Substitutions in an antibody Fv designed against Salmonella enterica beta-glucosidase

A tyrosine on one strand of Salmonella enterica beta-glucosidase marked the binding site, where loops from both the heavy chain (HC) and light chain (LC) of an antibody Fv converged. All structures were predicted, and every statement about binding came from computed assessment of their interfaces, not from measurement.

Target sequence: MKEFNLPKLPDNYRWGAETYFEFDESGGFQAPDGFAIKTVDMEKKVAICVPFQTCINGTWVTFSTK

Starting design: VH: QVQLQESGPGLVKPSETLSLTCTVSGGSIDDYYWSWVRQPPGKGLEWIGYIWDLGNTDYNPSLKSRLTISVDMSKSQFSLTLSSATAADTAVYYCARNNSEVSPGIPDYWGQGTLVTVSS VL: DIVMTQSPLSLPVTPGEPASISCRSSQSPNEKFRNIDLAWYLQKPGQSPQLLIYLRSKRASGVPDRFSGSGSGTDFTLKISRVEAEDVGVYYCMQGFAETVTFGQGTRLEIK

Numbering runs sequentially along each chain, and residues without an HC or LC label belong to the target. Initially, both chains lay against that tyrosine, Y20, while the HC covered R14, A17 and E18 and the LC covered F21, E22 and P32. Each variant was made from, and compared with, the best design so far.

The combination of HC N56W with LC R34W, L55T and R56Y was predicted to be deleterious. It removed both arginines that had paired with E22, a plausible cost, although no reliable pose emerged to show the new contacts.

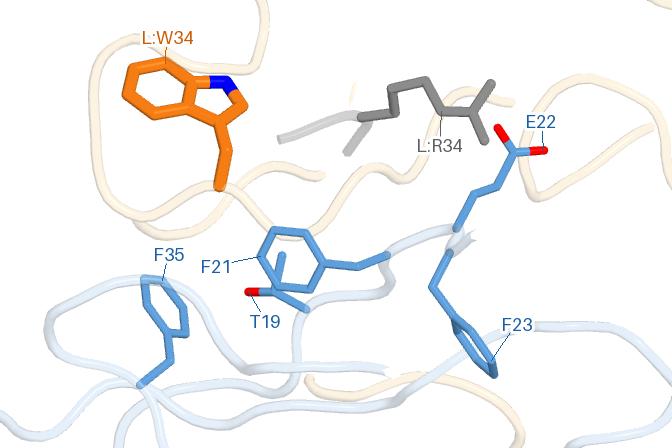
LC R34W overlaid on the earlier pose, with the old side chain gray, the new one orange, and target residues including F21, E22 and F23 blue. Throughout, dashed lines are the polar contacts of just the one model drawn; some don't hold up in repeat predictions, and the text doesn't count them.

With HC W52I and S103Y plus LC R34E and D37E, predicted affinity decreased. HC W52 had covered R14, G16 and A17, and the charge reversal at LC 34 may have repelled E22, but the binding mode was uncertain.

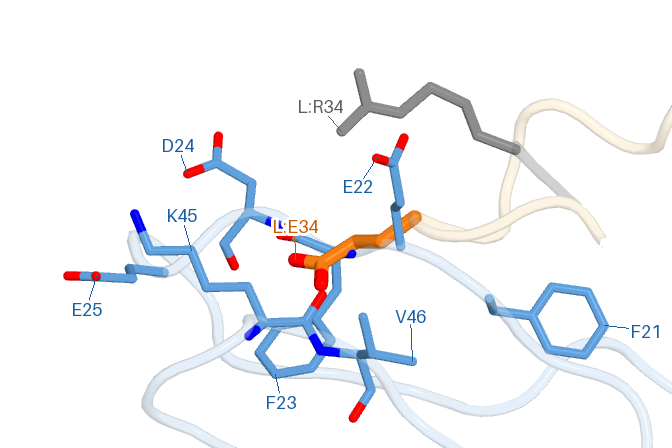
LC R34E overlaid on the earlier pose, near target E22, D24 and E25.

LC I36V alone was predicted to be neutral and was not retained. Isoleucine had rested against E22, whereas the shorter valine only grazed Y20. HC S103 and LC D37 also lost their packing against Y20, at no apparent cost.

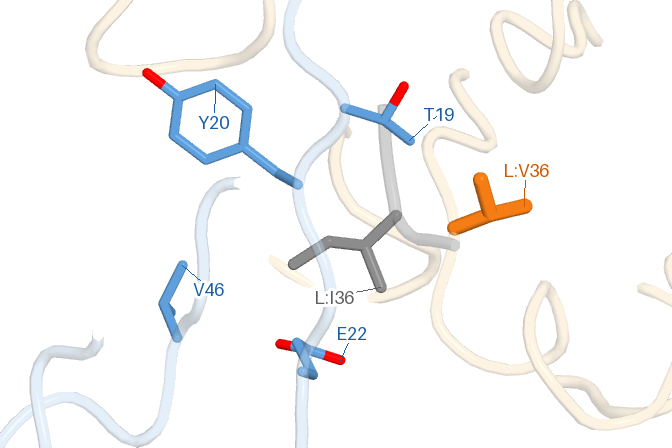
LC I36V beside target Y20, E22 and V46.

On its own, HC N56W was computed to be unfavorable. The asparagine had scarcely reached R14, and the variant could not be placed reliably, suggesting that added bulk mattered more than any lost contact.

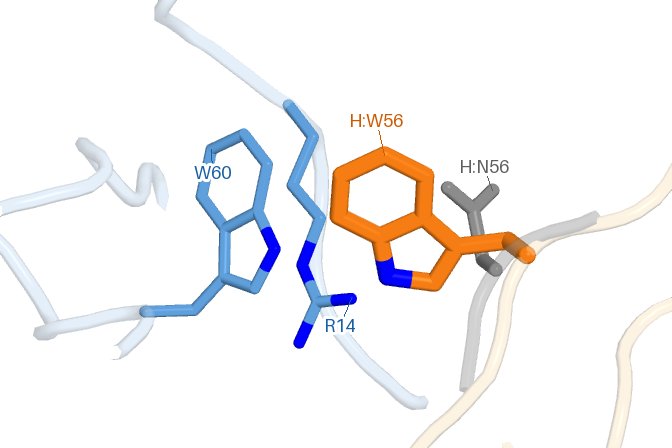
HC N56W overlaid on the earlier pose, near target R14 and W60.

A variant carrying HC Y33F with LC N30S and I36T was expected to be a weaker binder. HC Y33 had hydrogen-bonded to the E18 backbone, LC N30 had brushed F21 and P32, and LC I36 had contacted E22. Without a dependable pose, their contributions remained unclear.

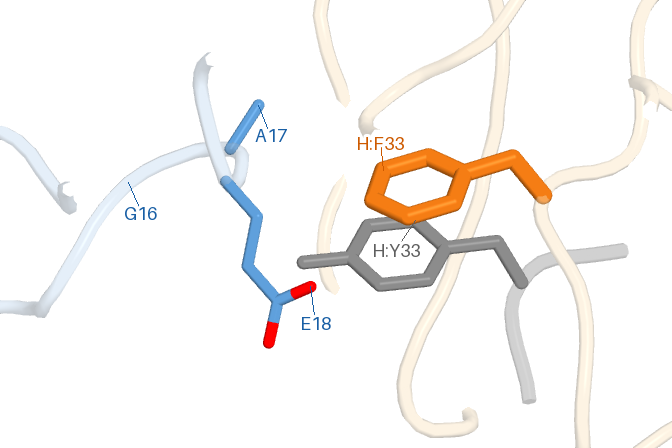
HC Y33F beside target G16, A17 and E18.

Together, HC S103Y and LC D37H and L55E were predicted to be harmful. All three original residues had lain against Y20. Changing their size and charge may have spoiled that fit, though the new arrangement was unresolved.

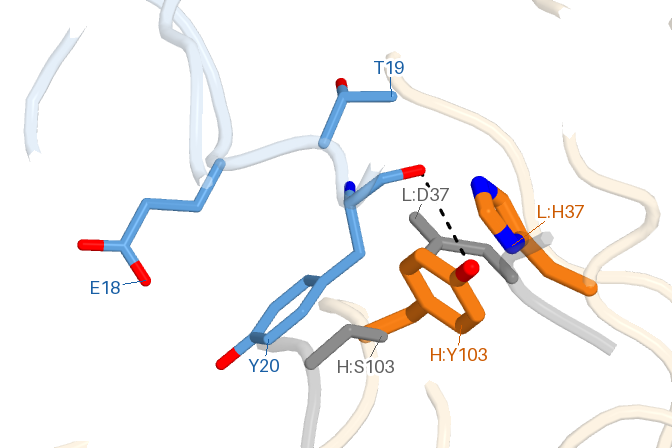
HC S103Y and LC D37H around target E18, T19 and Y20.

Combining HC S103A with LC F33V, D37G and R56I decreased predicted affinity. No trustworthy pose resulted, but smaller side chains around Y20, F21 and P32 and the removal of a salt bridge to E22 were possible causes.

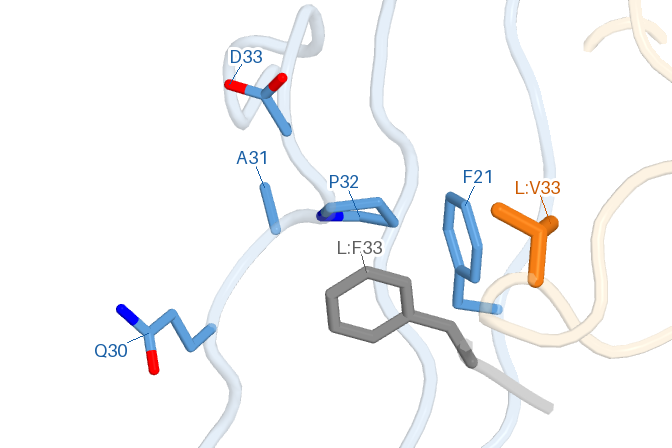
LC F33V near target F21, A31 and P32.

HC Y33F by itself was predicted to be deleterious, and it left the binding geometry uncertain. Tyrosine had packed against A17 and bonded to the E18 backbone. Because phenylalanine keeps the ring and lacks only the hydroxyl, that hydrogen bond was probably important.

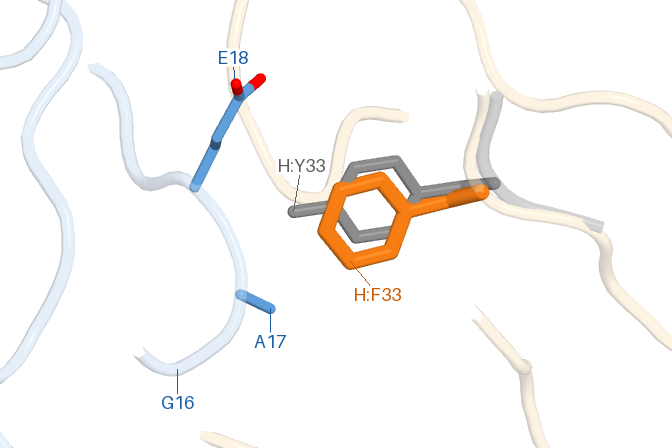
HC Y33F overlaid on the earlier pose, beside target A17 and E18.

The set of HC Y50F and LC F33L, L55P and R56F was computed to be unfavorable, so the starting design remained the best so far. The replaced residues had contacted A17, Y20, F21, E22 and P32. Proline may have distorted its loop, and phenylalanine could not pair with the charge of E22, but the pose was too uncertain to confirm either explanation.

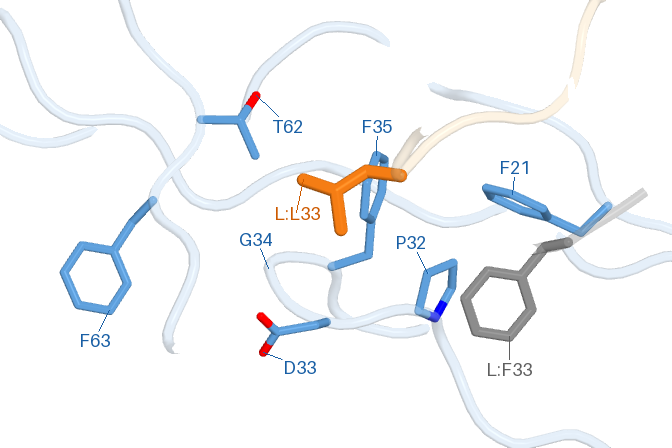
LC F33L overlaid on the earlier pose, near target F21, P32 and F35.

With LC I36V, K58R and E99N, predicted affinity increased, and all three were carried forward. LC V36 now lay along Y20, F21 and E22 and formed a main-chain hydrogen bond with Y20, as neighboring strands do. LC R58 reached the K44 backbone, where lysine had made no steady contact. LC N99 bonded to the W60 backbone in place of Q53 and T62, while HC K64 engaged G58 and T59. Since LC I36V alone had been neutral, the gain probably required at least one of its companions.

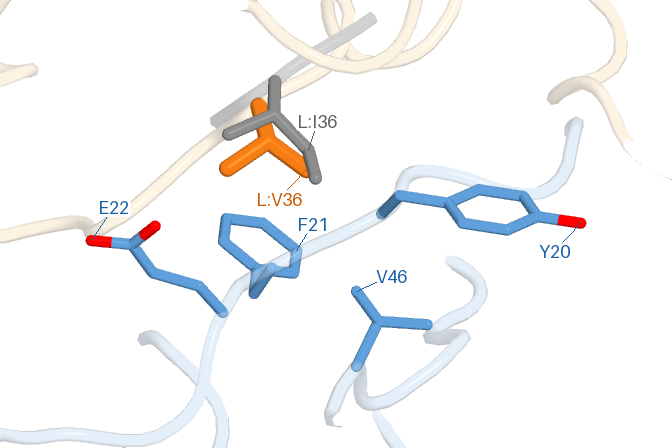
LC I36V beside target Y20, F21 and E22.

Adding HC T57N and S103V with LC F97Y was predicted to be harmful. The backbone hydrogen bond from HC 57 to R14 disappeared, HC V103 hardly met Y20, and LC F33 lost F21. LC Y97 kept F21 and F35 and added T19, apparently too little to compensate.

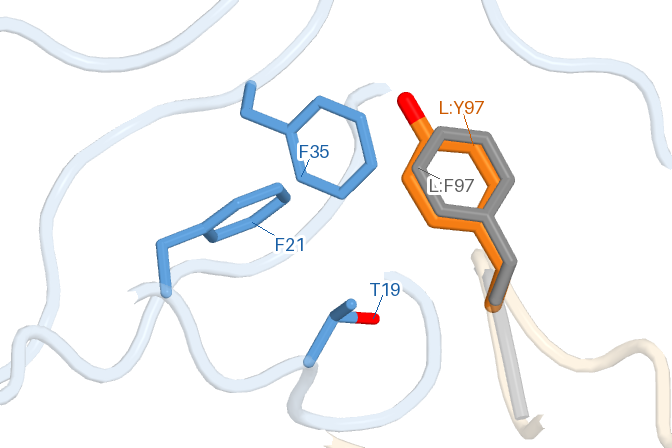
LC F97Y among target T19, F21 and F35.

The HC D58E variant was expected to be a weaker binder. Its salt bridge with R14 survived, but HC K64 lost its bond to G58 and its packing against T59, and LC R34 lost its main-chain bond with E22. The longer acid may have shifted the Fv while preserving the charge pair.

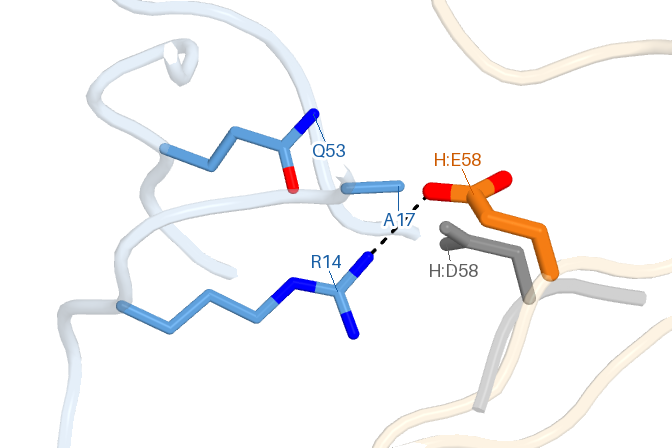
HC D58E near target R14, A17 and Q53.

HC P104S was predicted to be beneficial and joined the best design so far. Serine kept the proline's contact with Y20 but not with E18. Nearby, HC V102 settled against Y20, and HC S103 traded packing for hydrogen bonds to E18 and Y20, although HC K64 lost its bond to T59. Removing the proline ring plausibly freed the loop to fit the strand.

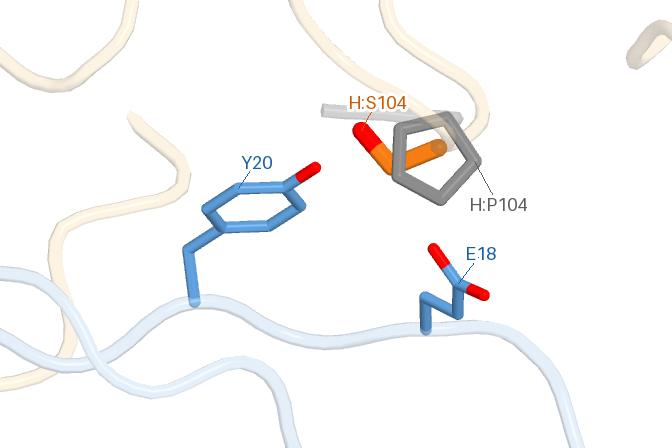
HC P104S beside target E18 and Y20.

HC D30S with LC N30F, A60L and A98V was computed to be favorable, and all four were kept. LC F30 packed against T19, F21, P32 and F35, where asparagine had held no stable contact. LC V98 reached F35, whereas alanine had only skimmed T19. HC S104 gained hydrogen bonds to E18 and Y20 as HC K64, V102 and S103 gave up contacts. Fuller burial of the hydrophobic patch was the likeliest explanation, since HC 30 and LC 60 stayed off the target, but no substitution was isolated.

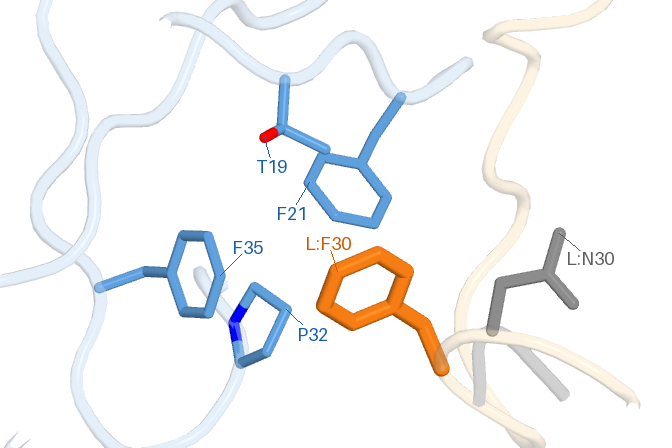
LC N30F among target T19, F21, P32 and F35.

Introducing HC S103A with LC F33V and N35Q left predicted affinity about the same, and the variant was set aside. HC A103 still met Y20, and LC V33 held F21 and P32 while exchanging A31 for F29. LC Q35 lost the bond to the Y20 backbone but picked up T19, which LC F30 released. These trades appeared to balance.

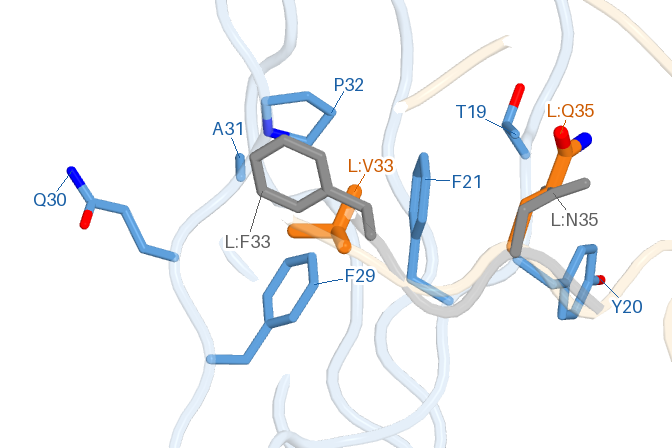
LC F33V and N35Q near target T19, F21, F29 and P32.

LC F33Y, N35R and N99E gave a variant expected to be a much weaker binder. LC Y33 left F21, A31 and P32 for F23, F29 and Q30, while LC R35 abandoned F21 and the Y20 backbone for T19. LC E99 bonded to Q53 and T62 but not W60, and LC R34 no longer packed against E22. Withdrawal from F21 and its neighbors probably outweighed the new contacts.

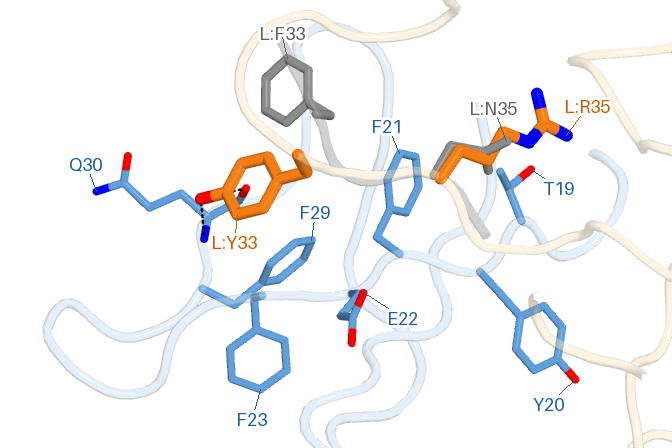
LC F33Y and N35R near target T19, F21, F23, F29 and Q30.

After LC V36M, D37W and Y54G, predicted affinity decreased sharply. LC M36 retained its packing, but LC W37 moved to T19, and both positions lost their hydrogen bonds to the Y20 backbone. HC S104 also lost a bond to Y20. The bulkier residues may have pried the loop from the strand, while removing LC Y54, which had no lasting target contact, may have weakened framework support.

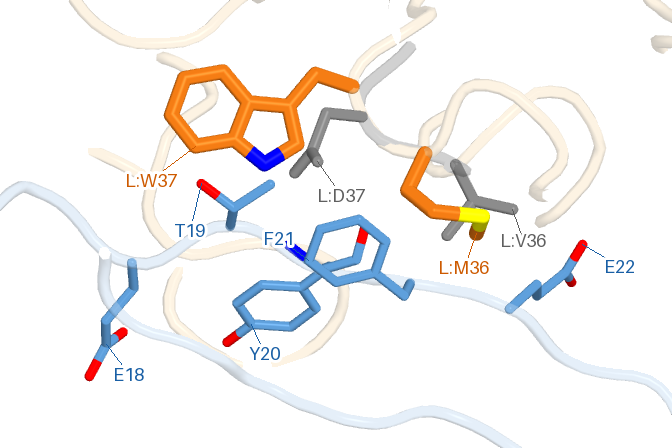
LC V36M and D37W along target T19, Y20, F21 and E22.

The best design overall carried HC D30S and P104S with LC N30F, I36V, K58R, A60L, A98V and E99N. It was expected to be a far stronger binder than the starting design, and its interface was predicted with confidence.

Final design: VH: QVQLQESGPGLVKPSETLSLTCTVSGGSISDYYWSWVRQPPGKGLEWIGYIWDLGNTDYNPSLKSRLTISVDMSKSQFSLTLSSATAADTAVYYCARNNSEVSSGIPDYWGQGTLVTVSS VL: DIVMTQSPLSLPVTPGEPASISCRSSQSPFEKFRNVDLAWYLQKPGQSPQLLIYLRSRRLSGVPDRFSGSGSGTDFTLKISRVEAEDVGVYYCMQGFVNTVTFGQGTRLEIK

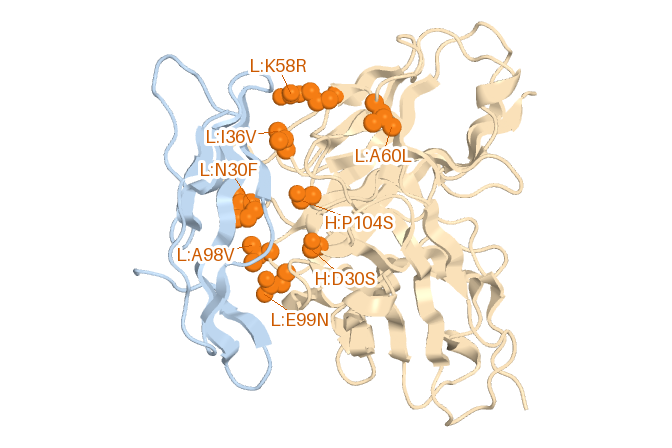
The final complex, with the target pale blue, the binder pale orange, and side chains that differ from the start as orange spheres.

Overall, the predictions favored a binder that followed the target from E18 to E22 with hydrogen bonds, many to its backbone. The clearest preferences, each from a single substitution, were tyrosine over phenylalanine at HC 33, serine over proline at HC 104 and, opposite R14, aspartate over glutamate at HC 58. Grouped substitutions pointed to compact residues at LC 35 to 37, hydrophobic side chains at LC 30, 33 and 98 over F21, P32 and F35, and arginines at LC 34 and 56 against E22. At the edges, they supported HC W52 over A17 and the backbone-binding LC R58 and N99. The predictions disfavored tryptophan at HC 56 and combinations that removed the charge partners of E22, and most strongly those that put bulky residues at LC 35 to 37 and lost hydrogen bonds to the Y20 backbone.